# Editing a minibinder against a Mangrovibacterium aspartyl protease

The target was an aspartyl protease from Mangrovibacterium.

Target sequence: MKKLFRKTIELPLEIVELEEHNFHLMLKSRLWNGDQAWWIVDTGASKTVFDCNQEQYFSLVQSTSRQKYQSAGINEGMVDTKVGNIAKIQFGQVKIRNLKVALIDLKHVNEIYQRYHNKQVAGLLGSDVLANYGCQIDYLAKSIRFQTKPILR

Starting binder: MSEFLRRVRRRARRRARRAARRARRRGEPFFYIDFDFFKHGGEIVLVITVYVEDKLNLYFYVIN

In silico complex, binder last:
């Protein structure tokens, strides 16, 4: 029954080489106001991360749980992260609403990407999104395929 | 925790220095950015490594 399958959308990836054999997979998005921003696709990222300096694209979510490092010992240069909510983000036809993200200061990363690749980096697209949308990374085609609806229940 | 941070710093320095030596041999401008997620003490820690202009910076975040 072929009509039971989810729709698949294929989107281009840009492969950015930082040094020999060190590549970032870059995926372009549109944010709520139509601005374009790039994501580093990272299957090793267990949580999607967003640049805390791009305040126009997220709202803060009240944190209730981030005393663990403060209570468990010395905060040795570690920074507790806040949670943000991105109301709408779009990868081609794929629309994601109310995406919860870890807010991280990506200023230094963005300085490099702006200087050398003329890109604004929104954040890391992690396995929370990639698995939820059944993503397939195709290095030969330089593309990523999304299901148009979440697959995890 | 301080032993974990020292181990992470040592690993990051070795990786960045190796990458810098390779780029220097090719005469290329060198920068290096890496993102590492670690599970430590029931928490997820993100380490961002930025190496540019012969300076190595590490940024540590607890993911909530």
């Amino acid at each position: 029954m072929k009509k039971l399958f989810r729709k698949t959308i294929e989107l281009p990836l840009e492969i950015v080489e930082l040094e020999e054999h060190n590549f970032h997979l870059m995926l372009k998005s549109r944010l709520w106001n139509g601005d374009q921003a790039w994501w580093i696709v990272d299957t090793g990222a267990s949580k999607t991360v967003f640049d805390c300096n791009q305040e126009q694209y997220f709202s803060l979510v009240q944190s209730t749980s981030r005393q663990k490092y403060q209570s468990a010992g010395i905060n040795e240069g570690m920074v507790d992260t806040k949670v943000g909510n991105i109301a709408k983000i779009q990868f081609g036809q794929v629309k994601i609403r109310n995406l919860k993200v870890a807010l991280i200061d990506l200023k230094h990363v963005n300085e490099i990407y702006q200087r050398y690749h003329n890109k604004q980096v929104a954040g890391l697209l992690g396995s929370d999104v990639l698995a939820n949308y059944g993503c397939q990374i195709d290095y030969l085609a330089k593309s990523i395929r999304f299901q148009t609806k979440p697959i995890l229940r | 925790m301080s032993e974990f941070l020292r181990r992470v710093r040592r690993r990051a320095r070795r990786r960045a220095r190796r990458a810098a030596r390779r780029a220097r041999r090719r005469g290329e401008p060198f920068f290096y950015i890496d993102f590492d997620f670690f599970k430590h003490g029931g928490e997820i820690v993100l380490v961002i490594t930025v190496y540019v202009e012969d300076k190595l910076n590490l940024y540590f975040y607890v993911i909530n």

All structures and outcomes here were computed rather than measured, and may not reflect real binding.

## Trial 1

The binder's first edits were L to E at position 5 and N to K at position 57. Helical L5 had rested against target E76 and M78; N57 had no steady contact. Introducing the pair was predicted to raise binding, and this design replaced the start as the reference for further edits. Both new residues only grazed the target, leaving the gain unexplained.

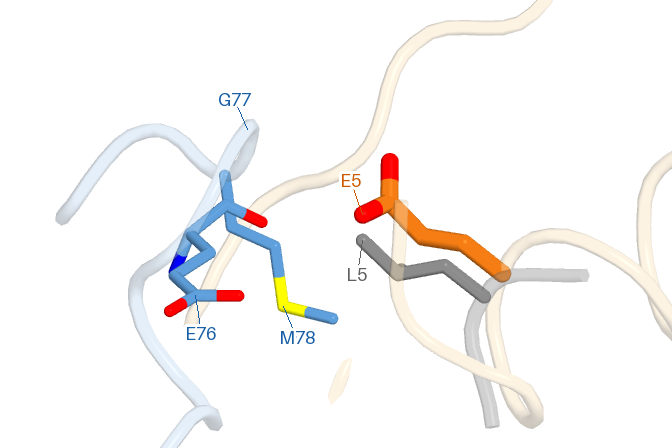
L to E at position 5 near target E76, G77 and M78, with the old side chain gray, the new orange and the target blue. The close-ups each come from a single predicted structure, whose polar contacts are dashed; the text goes by what most predictions agree on, which may be fewer bonds.

## Trial 2

Three strand edits followed: F to H at position 37, I to T at 44 and Y to A at 51. F37 had touched target A45 and L124, I44 had grazed S46, and Y51 had no steady partner. The edits appeared to improve modelled binding and were carried forward. H37 hydrogen-bonded to target D42 and touched G44 and A45. A polar ring plausibly suited this acidic spot, though its contribution was not isolated.

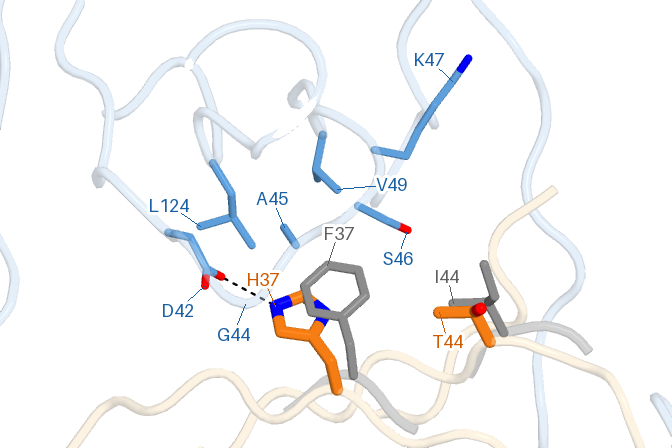
F to H at position 37 and I to T at 44, near target D42, A45 and S46.

## Trial 3

H to F at position 37 accompanied V to L at 62. H37 had bonded to target D42, while V62, on the third strand, lay against target M78. This pair hurt predicted binding, so the reference stood. F37 could not form the hydrogen bond, and L62 kept its backbone bonds but left M78. Either loss may have mattered.

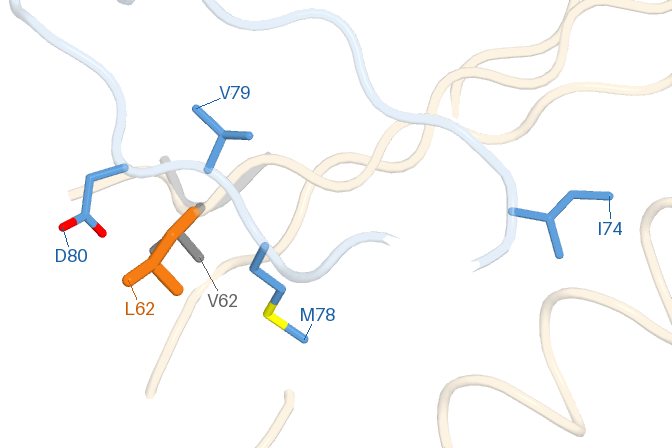
V to L at position 62, near target M78 and V79.

## Trial 4

The edits were V to K at position 62, beside target M78, and I to L at 63, beside target K47 and A102. By prediction, the variant probably bound less strongly, and it was dropped. K62 added contact with target D80, but L63 moved to T81, suggesting that leucine's different branching fitted the original site poorly.

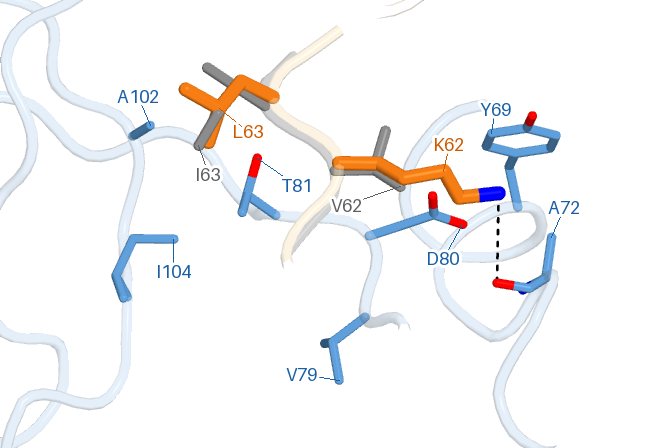
V to K at position 62 and I to L at 63, near target D80, T81 and A102.

## Trial 5

Two strand residues lost hydroxyls through Y to F at positions 32 and 59. Y32 had touched target L18 and E19; Y59 had hydrogen-bonded to target H108. Introducing both was expected to raise binding, and the variant became the reference. F32 met target N22, F59 stayed against H108, and binder I33 gained a backbone bond to N22. Better seating of the first strand may have helped.

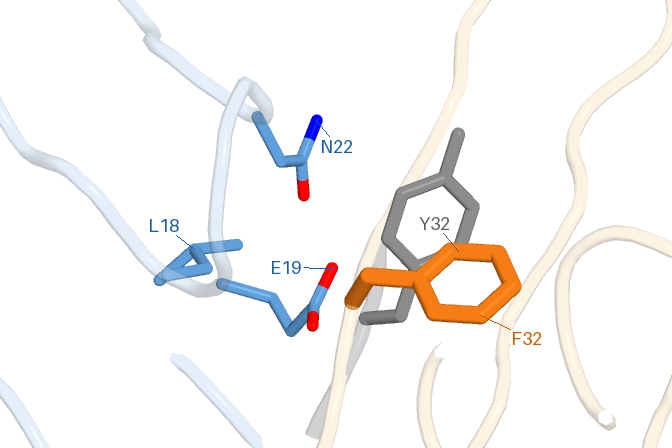
Y to F at position 32, near target L18, E19 and N22.

## Trial 6

F to Q at position 59 came with I to H at 63. F59 had touched target H108, and I63 target K47 and A102. The edits appeared to impair modelled binding severely and were discarded. Q59 traded H108 for a bond to the target's D105 backbone, and H63 lost A102. Polar groups apparently replaced nonpolar packing poorly.

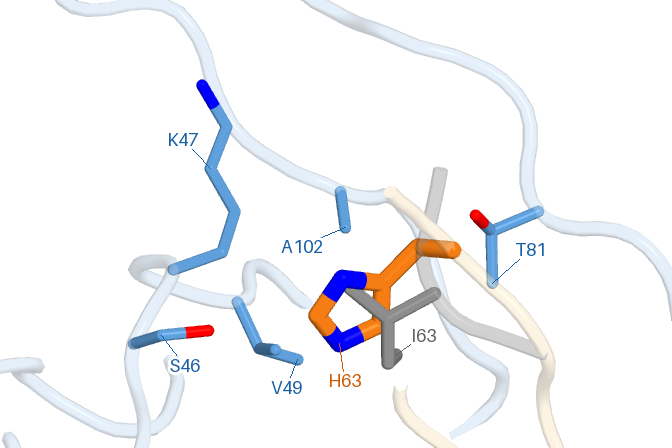
I to H at position 63, near target K47 and A102.

## Trial 7

The helix received F to N at position 4 and R to L at 26. F4 had leaned on target M78; R26 had grazed target E20. These changes hurt predicted binding and were not kept. Neither new residue held a steady contact, and binder R22 lost its salt bridges to target E19 and E20, suggesting a loosened helix.

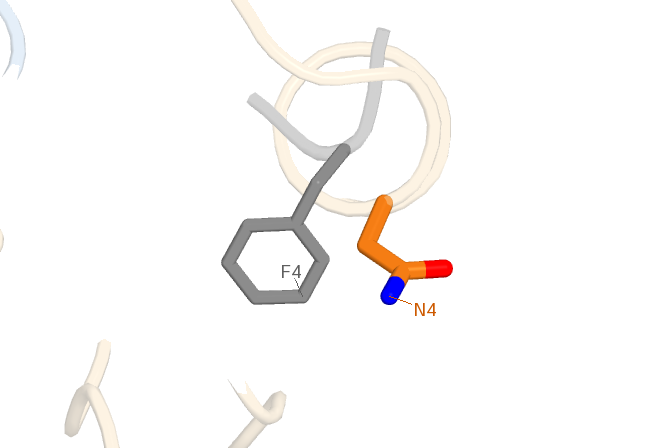
F to N at position 4, with the old binder laid onto the new pose and no target residue near enough to draw.

## Trial 8

This trial combined F to Y at position 32, V to I at 62 and I to L at 63. The old residues had touched target N22, M78, and K47 with A102, respectively. The variant probably bound less strongly, according to the model, and the reference stood. Y32 shifted to target E19, I62 added N75, and L63 moved to V49. Leucine's renewed displacement, or the loss of binder R22's salt bridges, may have contributed.

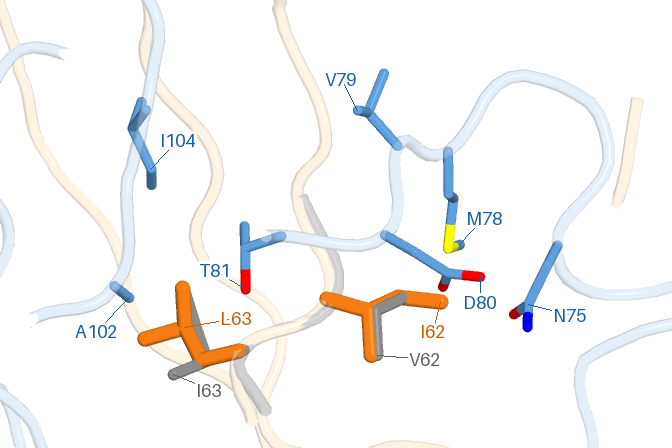
V to I at position 62 and I to L at 63, near target N75, M78 and A102.

## Trial 9

L to H at position 46 accompanied N to L at 64. L46 had touched target L124, and terminal N64 had hydrogen-bonded to target T81. Introducing them was predicted to lower binding sharply, and both were dropped. The binder could not be placed reliably, so its contacts offered no explanation.

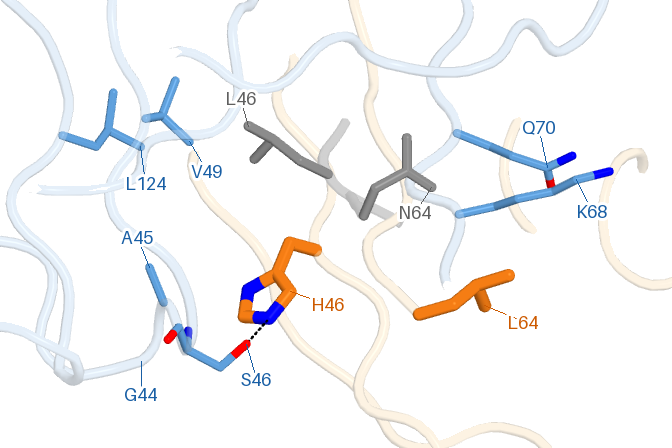
L to H at position 46 and N to L at 64, with target V49, K68 and L124.

## Trial 10

The third strand received F to R at position 60 and Y to V at 61. F60 had touched target M78 and paired with the V79 backbone; Y61 had covered target V79, T81 and I104. The edits appeared to impair computed binding greatly and were discarded. The binder shifted, with R60 pairing to target A72 and V61 touching S71 and I104. One or both rings had probably held the strand in register.

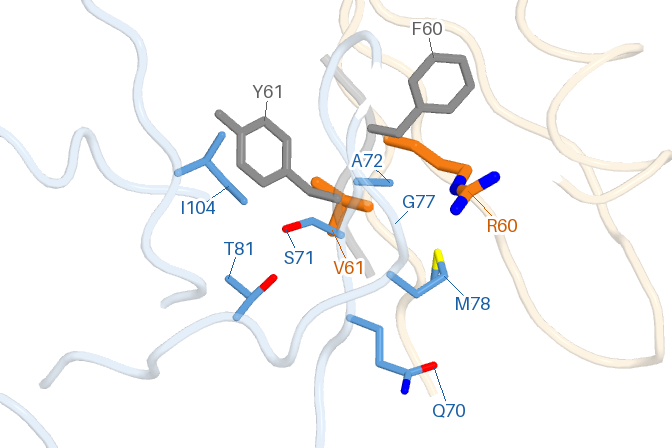
F to R at position 60 and Y to V at 61, near target A72, M78 and I104.

## Trial 11

H to F at position 37, the partner of target D42, now joined V to K at 62, beside target M78. The combination hurt predicted binding, leaving the reference unchanged. K62 gained a salt bridge to target D80 and a hydrogen bond to N75, but these apparently did not offset losses that included the D42 bond.

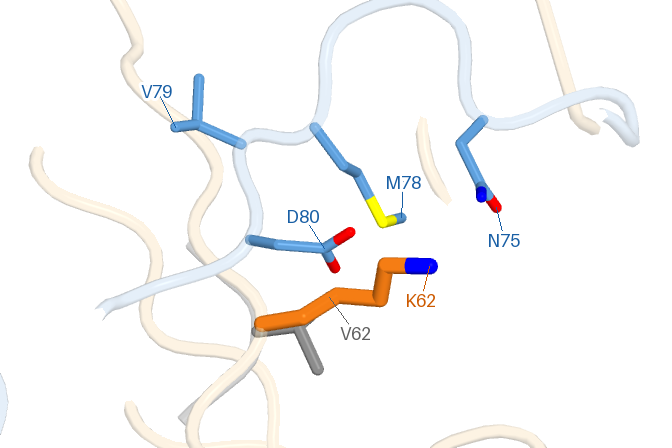
V to K at position 62, near target N75, M78 and D80.

## Trial 12

The edits were R to K at position 22 and H to D at 37. R22 had bridged target E19 and E20, and H37 had bonded to target D42. By prediction, the variant probably bound far less strongly, and it was dropped. K22 held only E20, while D37 turned to the target's S46 backbone, perhaps repelled by acidic D42.

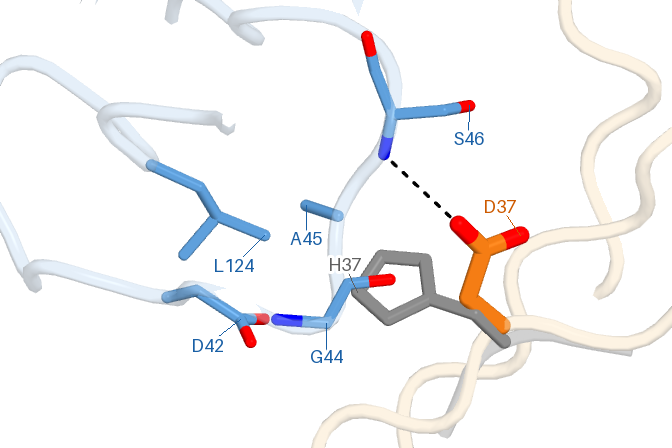
H to D at position 37, near target D42 and S46.

## Trial 13

R to N at position 22 came with Y to M at 61. R22 had paired with target E19 and E20; Y61 had covered target V79, T81 and I104. Introducing both was expected to lower binding greatly, so neither was kept. The binder moved, N22 hydrogen-bonded to E20, and M61 touched target Y69 and I104. Losing either the charge or the broad ring could have been responsible.

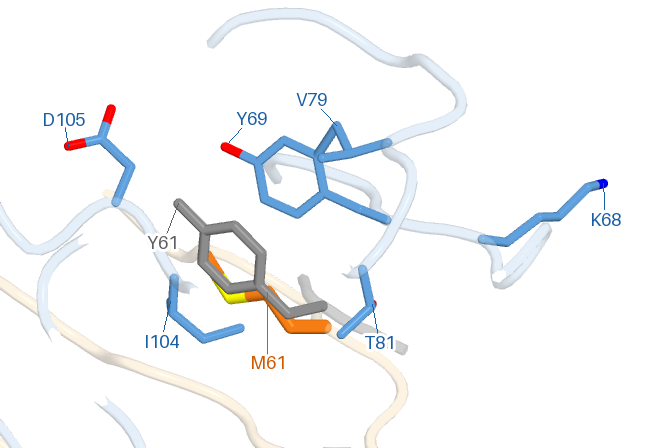
Y to M at position 61, near target Y69 and I104.

## Trial 14

I to M at position 33 accompanied V to W at 62. I33 had nestled among target L18, H24, V109, I112 and Y113, with backbone bonds to N22 and H24; V62 had touched target M78. The pair appeared to impair modelled binding severely and was discarded. M33 lost both bonds and its contacts with L18 and H24, while bulky W62 left M78 for target A72 and I74. Both sites may have preferred compact, branched shapes.

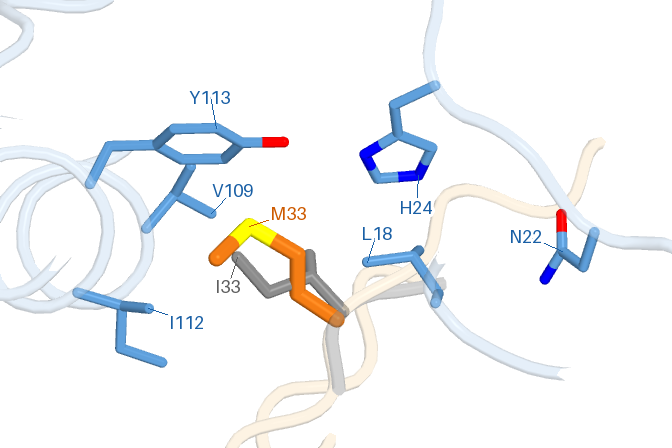
I to M at position 33, near target L18, H24 and I112.

## Trial 15

The edits were F to M at position 31 and E to Y at 43. F31 had touched target L18, I112 and Y116; E43 had grazed target Q67 and N75. Predicted binding hardly changed, and the reference stood. M31 lost I112, while Y43 gained target Y69 and A72, so the effects may have cancelled.

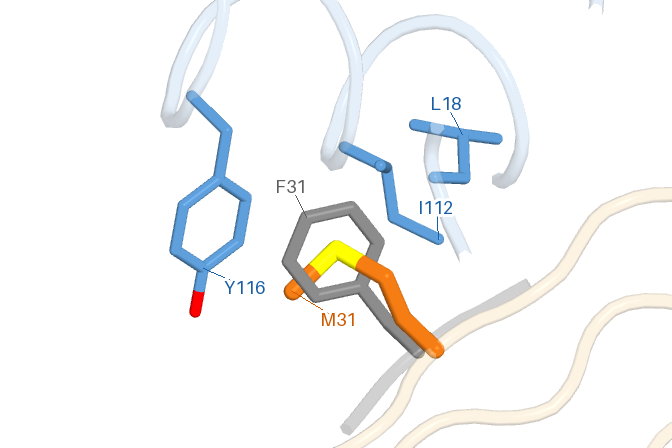
F to M at position 31, near target L18, I112 and Y116.

## Trial 16

This trial combined H to V at position 37, H to N at 40 and G to L at 41. H37 had bonded to target D42; H40 and G41 had grazed target I74. In the model, the variant probably bound far less strongly, and it was dropped. V37 touched only target G44 and A45, and the other two made little contact. The missing hydrogen bond or the loss of a flexible loop glycine may have been costly.

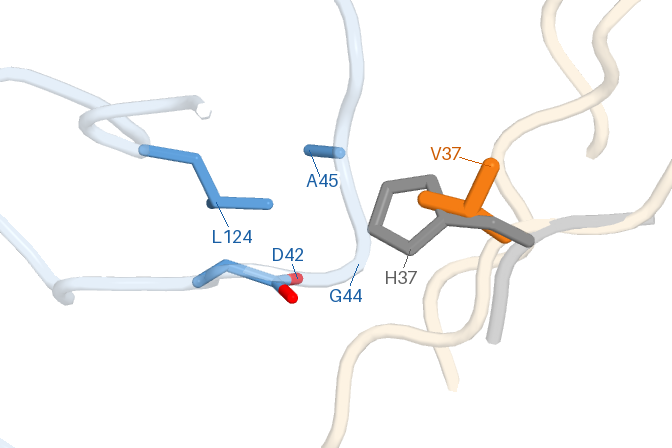
H to V at position 37, near target D42, G44 and A45.

## The resulting design and its lessons

The best design came from trial 5 and was predicted to bind far better than the start. It carried E5, F32, H37, T44, A51, K57 and F59.

Final binder: MSEFERRVRRRARRRARRAARRARRRGEPFFFIDFDHFKHGGETVLVITVAVEDKLKLFFYVIN

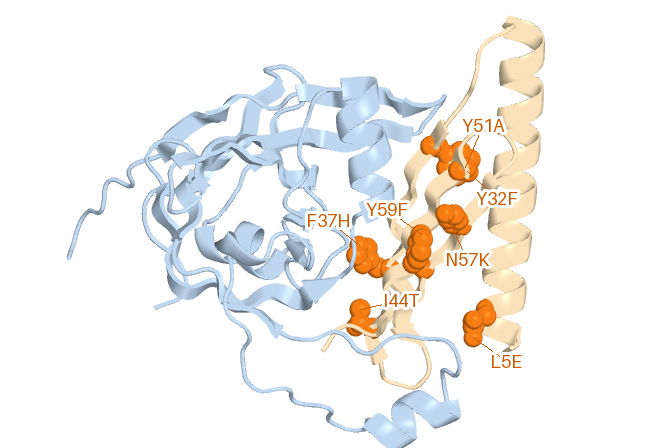
The final complex, with the target pale blue, the binder pale orange and side chains that differ from the start as orange spheres.

The predictions favored two binder strands anchored by backbone hydrogen bonds. On the first, nonpolar F31, I33 and F35 covered a surface including target L18, V109, I112 and L124, while H37 offered a hydrogen bond to target D42. On the third, aromatic F60 and Y61 and compact V62 lay along target M78 to T81, flanked by F59 against target H108 and I63 against K47 and A102. Elsewhere, nonpolar F4 and L46 met target M78 and L124, and positively charged R22 paired with target E19 and E20.

The predictions disfavored variants that replaced binder H37 with a nonpolar or acidic residue, shortened R22, removed the ring at 61, enlarged V62, or exchanged isoleucine at 33 or 63. Because edits always came in groups, each of these preferences remained an inference.